The target is the integron-associated effector binding protein domain-containing protein from Jeotgalibacillus.

Target sequence: MSEKVQREFLFVGVMHEDTYDSLAEKVPLNAQNFMSRLDEIPAKMTAEAAFFEPAEEGKEKGTYFVGVLVEDKPEKLPDDMEFLTVNGLYGKTAGPITSISSLHQELAQWLKSRELSRDDDWIIECYHPAGDDEIVEIYLPVKD

Starting nanobody (VHH) binder, numbered sequentially along the chain: EVQLVESGGGLVQAGGSLRLSCVASGIISVFQGMAWYRQPPGNERDWVATIVGSYIKYADSVKGRFTVSRDNAKNTLYLQMNSLEPEDTATYYCWDGLNKIWGQGTLVTVSS

This is the structural model for those sequences.
């Protein structure tokens, strides 16, 4: 269920910066807007994705990314979209999206049991359609 | 249409704990951002915490004392409040950022 993996991600999406008190409104709005623009991306997509930089004390704004996982770097993108390559070592778990809170708890406990340290990098969530349900994969950056 | 109903407020002595619940009548998706706000008597509504996906951020005034969680199977958002202080006295509201809907609020009174 939980495992340690080395993985490279290829993402296309939009980087945002918004105040922390506005994220509850802004993130879903930006996700909806991005999803309406998928036809603008000339690449095969395998999952929706979102990730956030860790919050720092004293900051009023957080940076986050809303996008898709792609198989290959697209030859061109709209000016406001970017291609990102992210490579790292992660604790990974997966399960139904309705269980996302328990999946995070499970992954946190698994890391503790394996004596793995968290890294200060982005937490990556990938969302895969599965018929009537949606499967989420959670990648928590770790240090070896 | 989504409706939000808060519960769990009441009178508690300083140093005590309460758990607030916010039950949604509709389905809450992972990207649906939810937040807690509070309105102290005679004051404006203040942001308390935000949850979007697995990401949670707290206002500095409650950090370390309050914990947000949610149970998507029950369409319920929680606010666990520990080490309560008289200045935490307020009506607490949950907020659905996508639908721009407030709950009716639940009153928390912290006595000294």
């Amino acid at each position: 269920m939980s495992e340690k993996v080395q993985r490279e991600f290829l993402f296309v999406g939009v980087m945002h910066e918004d105040t922390y008190d506005s994220l509850a409104e802004k993130v879903p709005l930006n996700a909806q807007n991005f999803m309406s623009r998928l036809d603008e991306i000339p690449a095969k997509m395998t999952a929706e994705a979102a990730f956030f930089e860790p919050a720092e004390e004293g900051k009023e704004k957080g940076t986050y990314f809303v996008g898709v996982l792609v198989e290959d770097k697209p030859e061109k993108l709209p000016d406001d979209m970017e291609f990102l390559t992210v490579n790292g070592l992660y604790g990974k778990t997966a399960g139904p999206i309705t269980s996302i809170s328990s999946l995070h708890q499970e992954l946190a406990q698994w890391l503790k049991s394996r004596e793995l340290s968290r890294d200060d990098d982005w937490i990556i969530e990938c969302y895969h359609p599965a018929g009537d349900d949606e499967i989420v994969e959670i990648y928590l950056p770790v240090k070896d | 249409e989504v409706q939000l109903v808060e519960s769990g407020g009441g009178l508690v002595q300083a140093g005590g704990s309460l758990r607030l619940s916010c039950v949604a009548s509709g389905i809450i998706s992972v990207f649906q951002g939810m937040a807690w706000y509070r309105q102290p008597p005679g004051n404006e509504r203040d942001w308390v915490a935000t949850i979007v996906g697995s990401y949670i951020k707290y206002a500095d005034s409650v950090k370390g004392r309050f914990t947000v969680s949610r149970d998507n199977a029950k369409n319920t958002l929680y606010l666990q409040m520990n080490s309560l202080e008289p200045e935490d006295t307020a009506t607490y509201y949950c907020w659905d950022g996508l639908n721009k809907i407030w709950g009716q609020g639940t009153l928390v009174t912290v006595s000294s």

All structures and binding outcomes described here are computed predictions, and none has been measured.

The first variant carries L98S in CDR3, where the binder's Leu98 rests against target Pro28. Computed binding is essentially unchanged, and the starting design remains the parent sequence. Ser98 only grazes target Ala24 and Pro28, and binder Asn72 loses its contact with target Thr98. The leucine's hydrophobic contact therefore seems to contribute little.

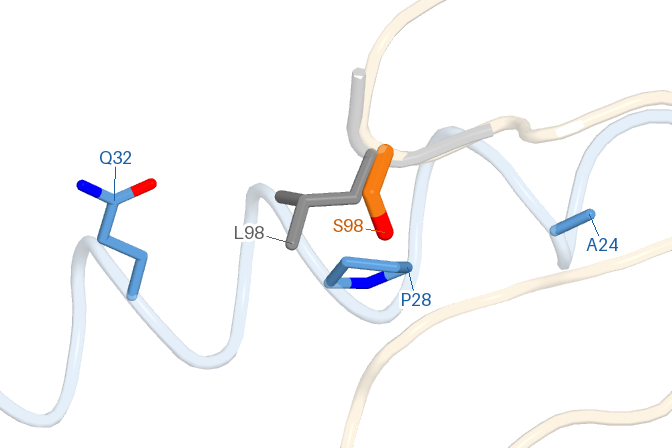
L98S beside target Ala24, Pro28 and Gln32, with the old side chain in gray, the new one in orange and target residues in blue. In every panel, a dashed line is a polar contact in that particular model; the description keeps to bonds found in a majority of the models.

G33M places a long side chain in CDR1, where Gly33 lightly touches target Ala24 and Pro28. The substitution is predicted to weaken binding and is dropped. No reliable pose emerges, so new contacts cannot be assigned. Glycine probably lets the loop approach the target helix more closely than methionine allows.

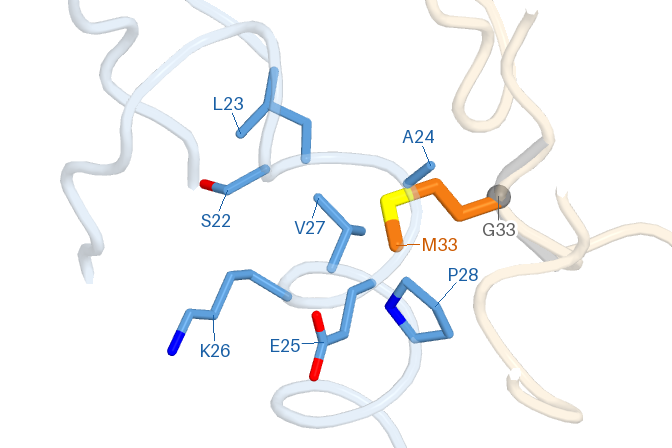
G33M laid onto the parent's pose, with target residues Ser22 through Pro28.

In CDR2, K57W replaces a lysine that lies against target Tyr20. Predicted affinity increases, and this variant becomes the parent sequence. Trp57 keeps the Tyr20 contact and also reaches target Leu23 and Phe52, suggesting that its broad ring covers this hydrophobic patch better than a charged, flexible chain. Binder Tyr55 gives up target Leu23 and gains a hydrogen bond to the backbone of target Ile123, while the backbone of binder Arg70 loses its hydrogen bond to target Ser101.

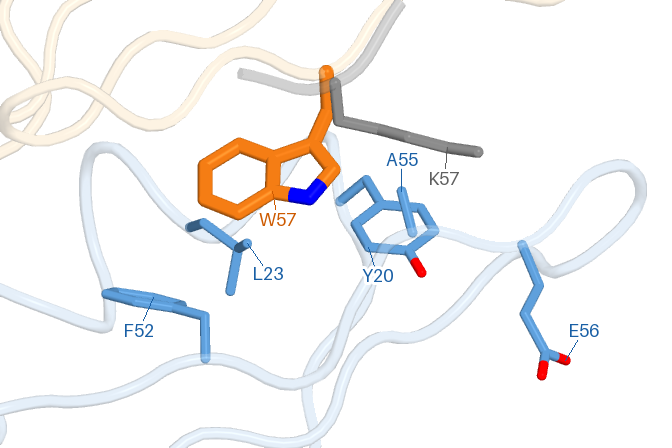
K57W with target Tyr20, Leu23, Phe52, Ala55 and Glu56.

A35V enlarges a CDR1 alanine that is in marginal contact with target Ala24. This variant scores below the parent sequence and is not kept. Its placement on the target is uncertain, but branched valine may crowd Ala24 or disturb neighboring binder residues.

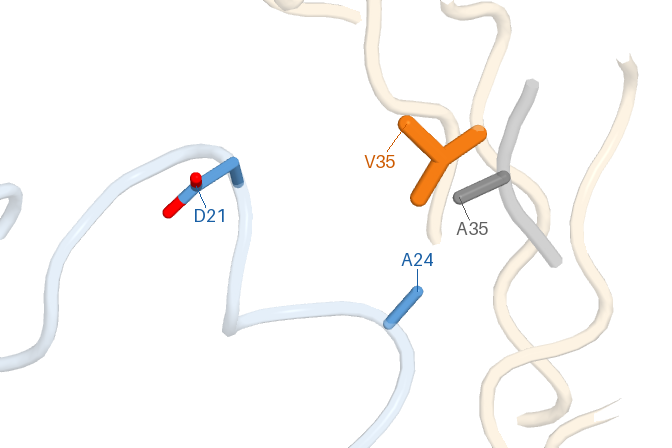
A35V with target Asp21 and Ala24.

G33D introduces an acidic side chain at the binder glycine that skims target Ala24 and Pro28. Computed binding goes down sharply, and Gly33 stays. The complex cannot be modelled with confidence. As with methionine, lack of room is a plausible cause, perhaps compounded by the cost of burying a charge against nonpolar residues.

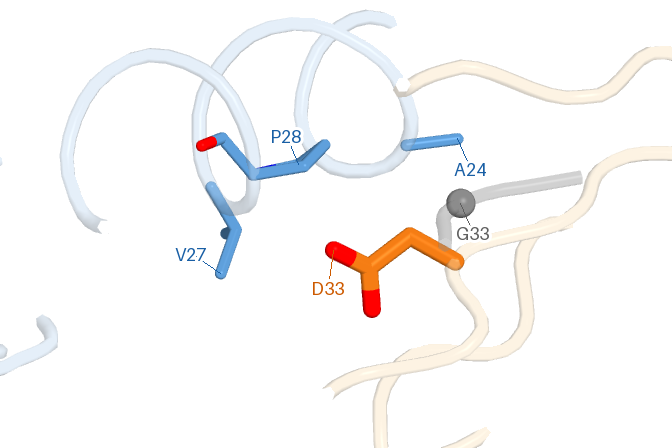
G33D with target Ala24, Val27 and Pro28.

S54G removes a CDR2 side chain that lies against target His104 and hydrogen bonds to both His104 and Glu125. The substitution is predicted to strengthen binding and joins K57W in the parent sequence. Gly54 makes only faint contact with target Ile100, His104 and Glu125, but binder Val30, Tyr55 and Trp57 gain packing against target Ile100, His104 and Ala55, respectively. Binder Val30 loses target Tyr127, and binder Phe31 loses target Ala31. A smaller, more flexible residue may let the loop settle in a way that outweighs the lost hydrogen bonds.

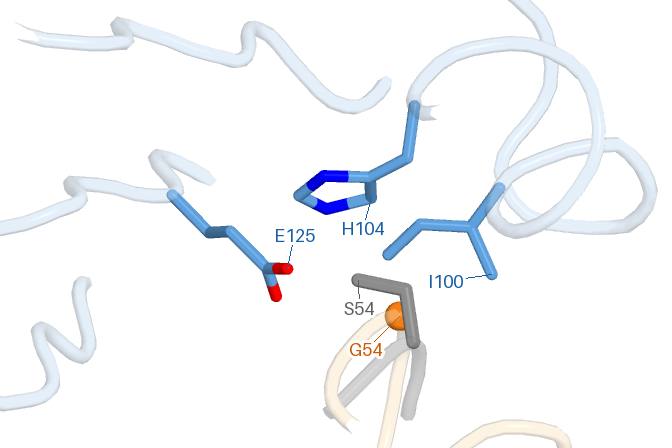
S54G with target Ile100, His104 and Glu125.

Y55I alters the adjacent binder residue, whose ring now contacts target Phe52, His104, Ile123 and Glu125. Predicted affinity increases greatly, and the substitution is carried forward. Ile55 retains only the hydrophobic partners, Phe52 and Ile123, and binder Phe31 regains target Ala31. A compact aliphatic group probably fits these strand residues without pressing a bulky ring against polar His104 and Glu125. Fit appears to matter more here than the breadth of contact.

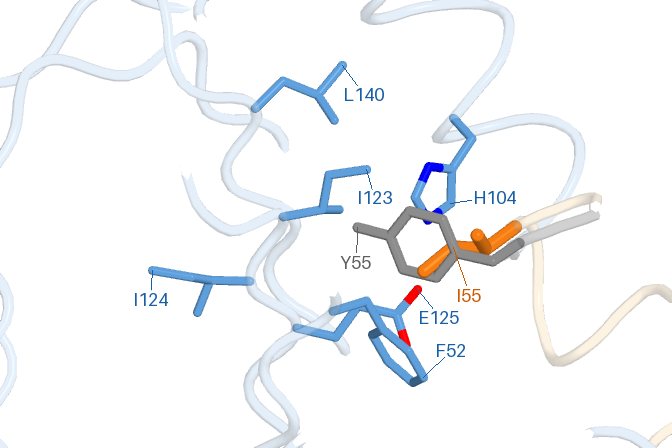
Y55I with target Phe52, His104, Ile123, Ile124, Glu125 and Leu140.

G53M adds a side chain to a CDR2 glycine that just reaches target Ile100 and Ser101. Computed binding goes down, so the parent sequence stands. Met53 lies against target Tyr127, while binder Phe31 shifts from target Ala31 to Ile97. The new packing looks chemically reasonable, and the contacts alone do not explain the decline.

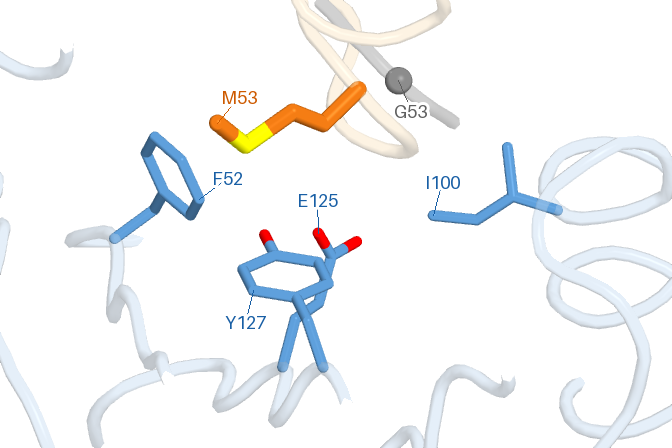
G53M with target Phe52, Ile100, Glu125 and Tyr127.

Q32N shortens a CDR1 glutamine that has no persistent contact with the target. The variant scores about level with the parent sequence and is not adopted. Asn32 likewise finds no stable partner, consistent with a conservative change outside the contact surface.

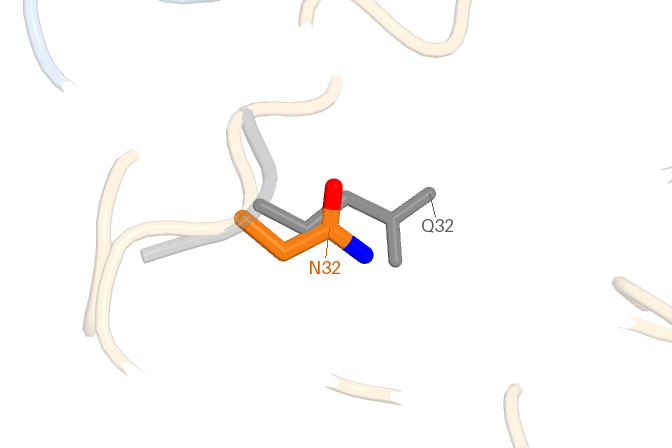
Q32N, with no target residue near enough to be drawn.

In CDR3, G97D replaces a glycine that brushes target Ala24 and Glu25. Predicted affinity decreases steeply, and the glycine is retained. Asp97 presses against both residues, bringing its negative charge close to that of Glu25. Binder Lys100 loses its packing and salt bridge with Glu25, and binder Leu98 loses target Pro28. Charge repulsion, possibly together with the added bulk, likely displaces CDR3 from the helix.

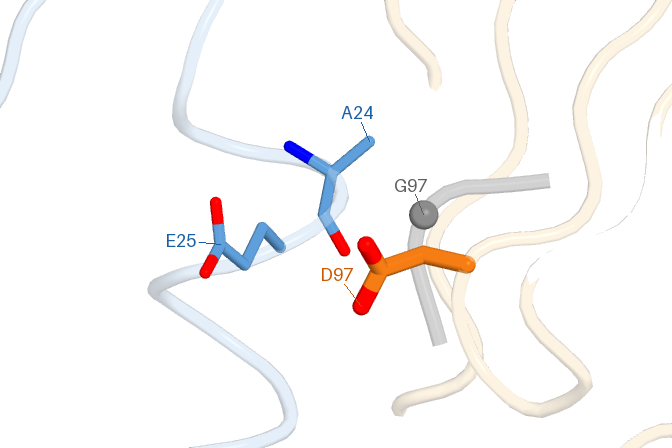
G97D with target Ala24 and Glu25.

G54L puts a branched hydrophobic residue at binder Gly54, which lightly contacts target Ile100, Ser101, His104 and Glu125. This variant scores far below the parent sequence and is discarded. Leu54 meets target Ile100 and Ile138, and its backbone hydrogen bonds to target Glu125. These apparently favorable contacts do not account for the result, which may instead reflect a need for glycine's small size or backbone freedom.

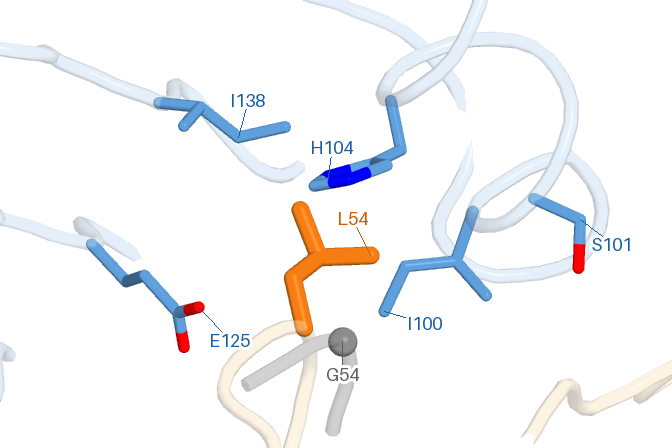
G54L with target Ile100, Ser101, His104, Glu125 and Ile138.

V52Y installs an aromatic ring in CDR2, where Val52 sits against target Leu23 and Val27. Computed binding hardly moves, and valine is kept. Tyr52 contacts target Val27, Pro28 and Phe52 but not Leu23. Elsewhere, binder Phe31 trades target Ala31 for Ile97, binder Leu98 gains target Gln32, and binder Trp57 loses target Ala55. The site seems to accommodate a larger residue, with gains and losses roughly cancelling.

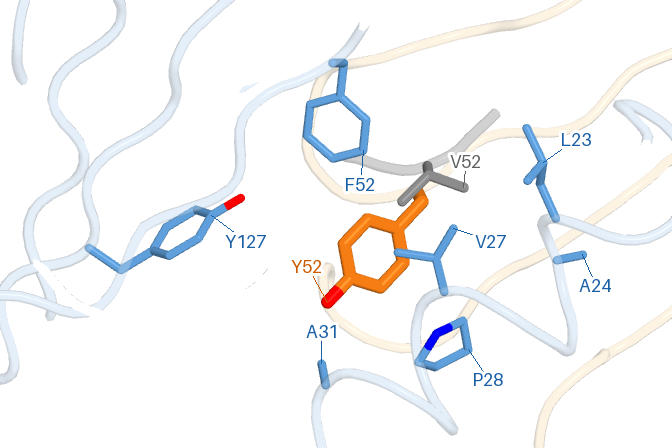
V52Y with target Leu23, Ala24, Val27, Pro28, Ala31, Phe52 and Tyr127.

G33W brings the largest side chain to binder Gly33, at its slight contact with target Ala24 and Pro28. The substitution is predicted to weaken binding severely and is rejected. Again there is no dependable pose. Since methionine, aspartate and tryptophan differ widely in chemistry, their shared problem is probably insufficient space against the helix.

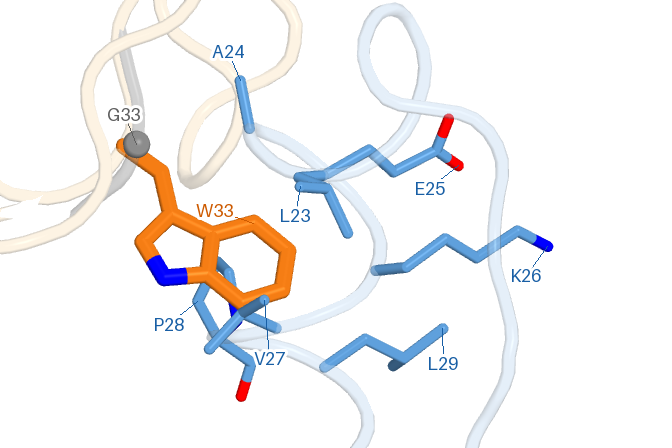
G33W laid onto the parent's pose, with target residues Leu23 through Leu29.

G54Y places an aromatic residue at the binder glycine that borders target Ile100, Ser101, His104 and Glu125. Computed binding goes down by a wide margin, leaving the parent sequence unchanged. Tyr54 rests on target Ile97 and Ile100, but as with leucine, added hydrophobic contact does not compensate. Glycine scores above serine and far above both large residues, which suggests that this position favors minimal bulk or a backbone shape most accessible to glycine.

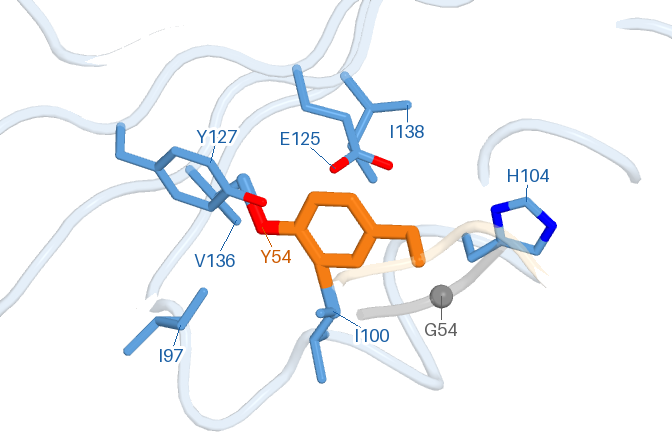
G54Y with target Ile97, Ile100, His104, Glu125, Tyr127, Val136 and Ile138.

G53Y makes the same exchange at binder Gly53, which grazes target Ile100 and Ser101. Predicted affinity stays about the same, and the substitution is not carried forward. Tyr53 reaches target Val27, Ala50, Phe52 and Tyr127, while binder Phe31 leaves target Ala31 for Ile97 and Glu134. The ring's packing may offset a cost of replacing glycine that methionine does not, so size alone does not govern this position.

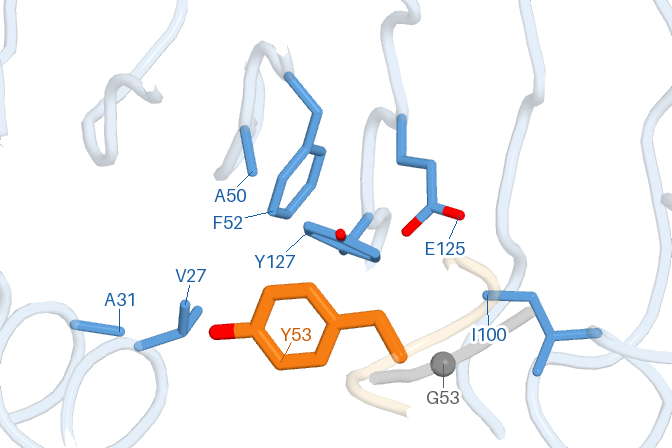
G53Y with target Val27, Ala31, Ala50, Phe52, Ile100, Glu125 and Tyr127.

The best design overall is S54G/Y55I/K57W. Its computed binding is far stronger than that of the starting nanobody, and its interface is predicted with confidence.

Final sequence: EVQLVESGGGLVQAGGSLRLSCVASGIISVFQGMAWYRQPPGNERDWVATIVGGIIWYADSVKGRFTVSRDNAKNTLYLQMNSLEPEDTATYYCWDGLNKIWGQGTLVTVSS

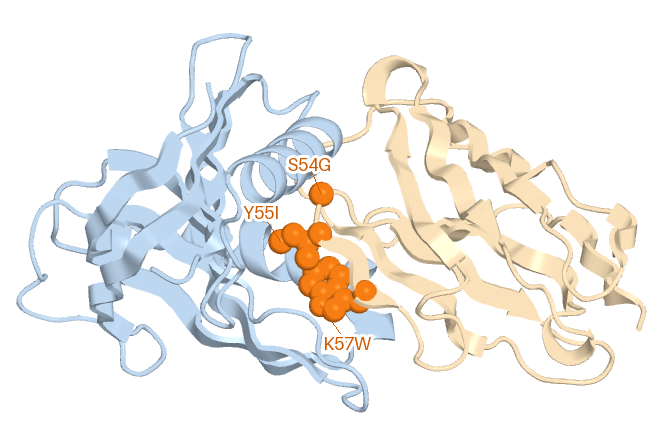
The final complex, with the target in pale blue, the binder in pale orange and the S54G/Y55I/K57W substitutions as orange spheres.

The predictions favor a binder that covers the target's hydrophobic surface with well-fitted CDR2 side chains. Position 55 is best served by compact, aliphatic isoleucine against target Phe52 and Ile123, and position 57 by a large aromatic ring spanning target Tyr20, Leu23, Phe52 and Ala55. Glycine is preferred beside them at position 54, even at the expense of hydrogen bonds. Position 52 accepts valine or tyrosine against target Val27.

Around this core, binder Val30 and Phe31 supply nonpolar contact with target Tyr127 and its surroundings, and binder Trp47 lies against target Tyr20 and Asp21. Binder Tyr37, Thr50 and Asp60 hydrogen bond to the target backbone at Asp21, Tyr20 and Gly58, respectively, and positively charged binder Lys100 pairs with target Glu25. These binder residues are not varied, so their importance is inferred from the modelled contacts alone. Serine at binder position 98, asparagine at 32 and tyrosine at 53 are tolerated without clear benefit.

The predictions disfavor replacing binder Gly33 or enlarging Ala35 to valine where they face the target helix, as well as bulky residues at position 54, methionine at 53 and a negative charge at 97 near target Glu25. Overall, they favor hydrophobic side chains where the target has room for them and small residues where the binder's loops approach it closely.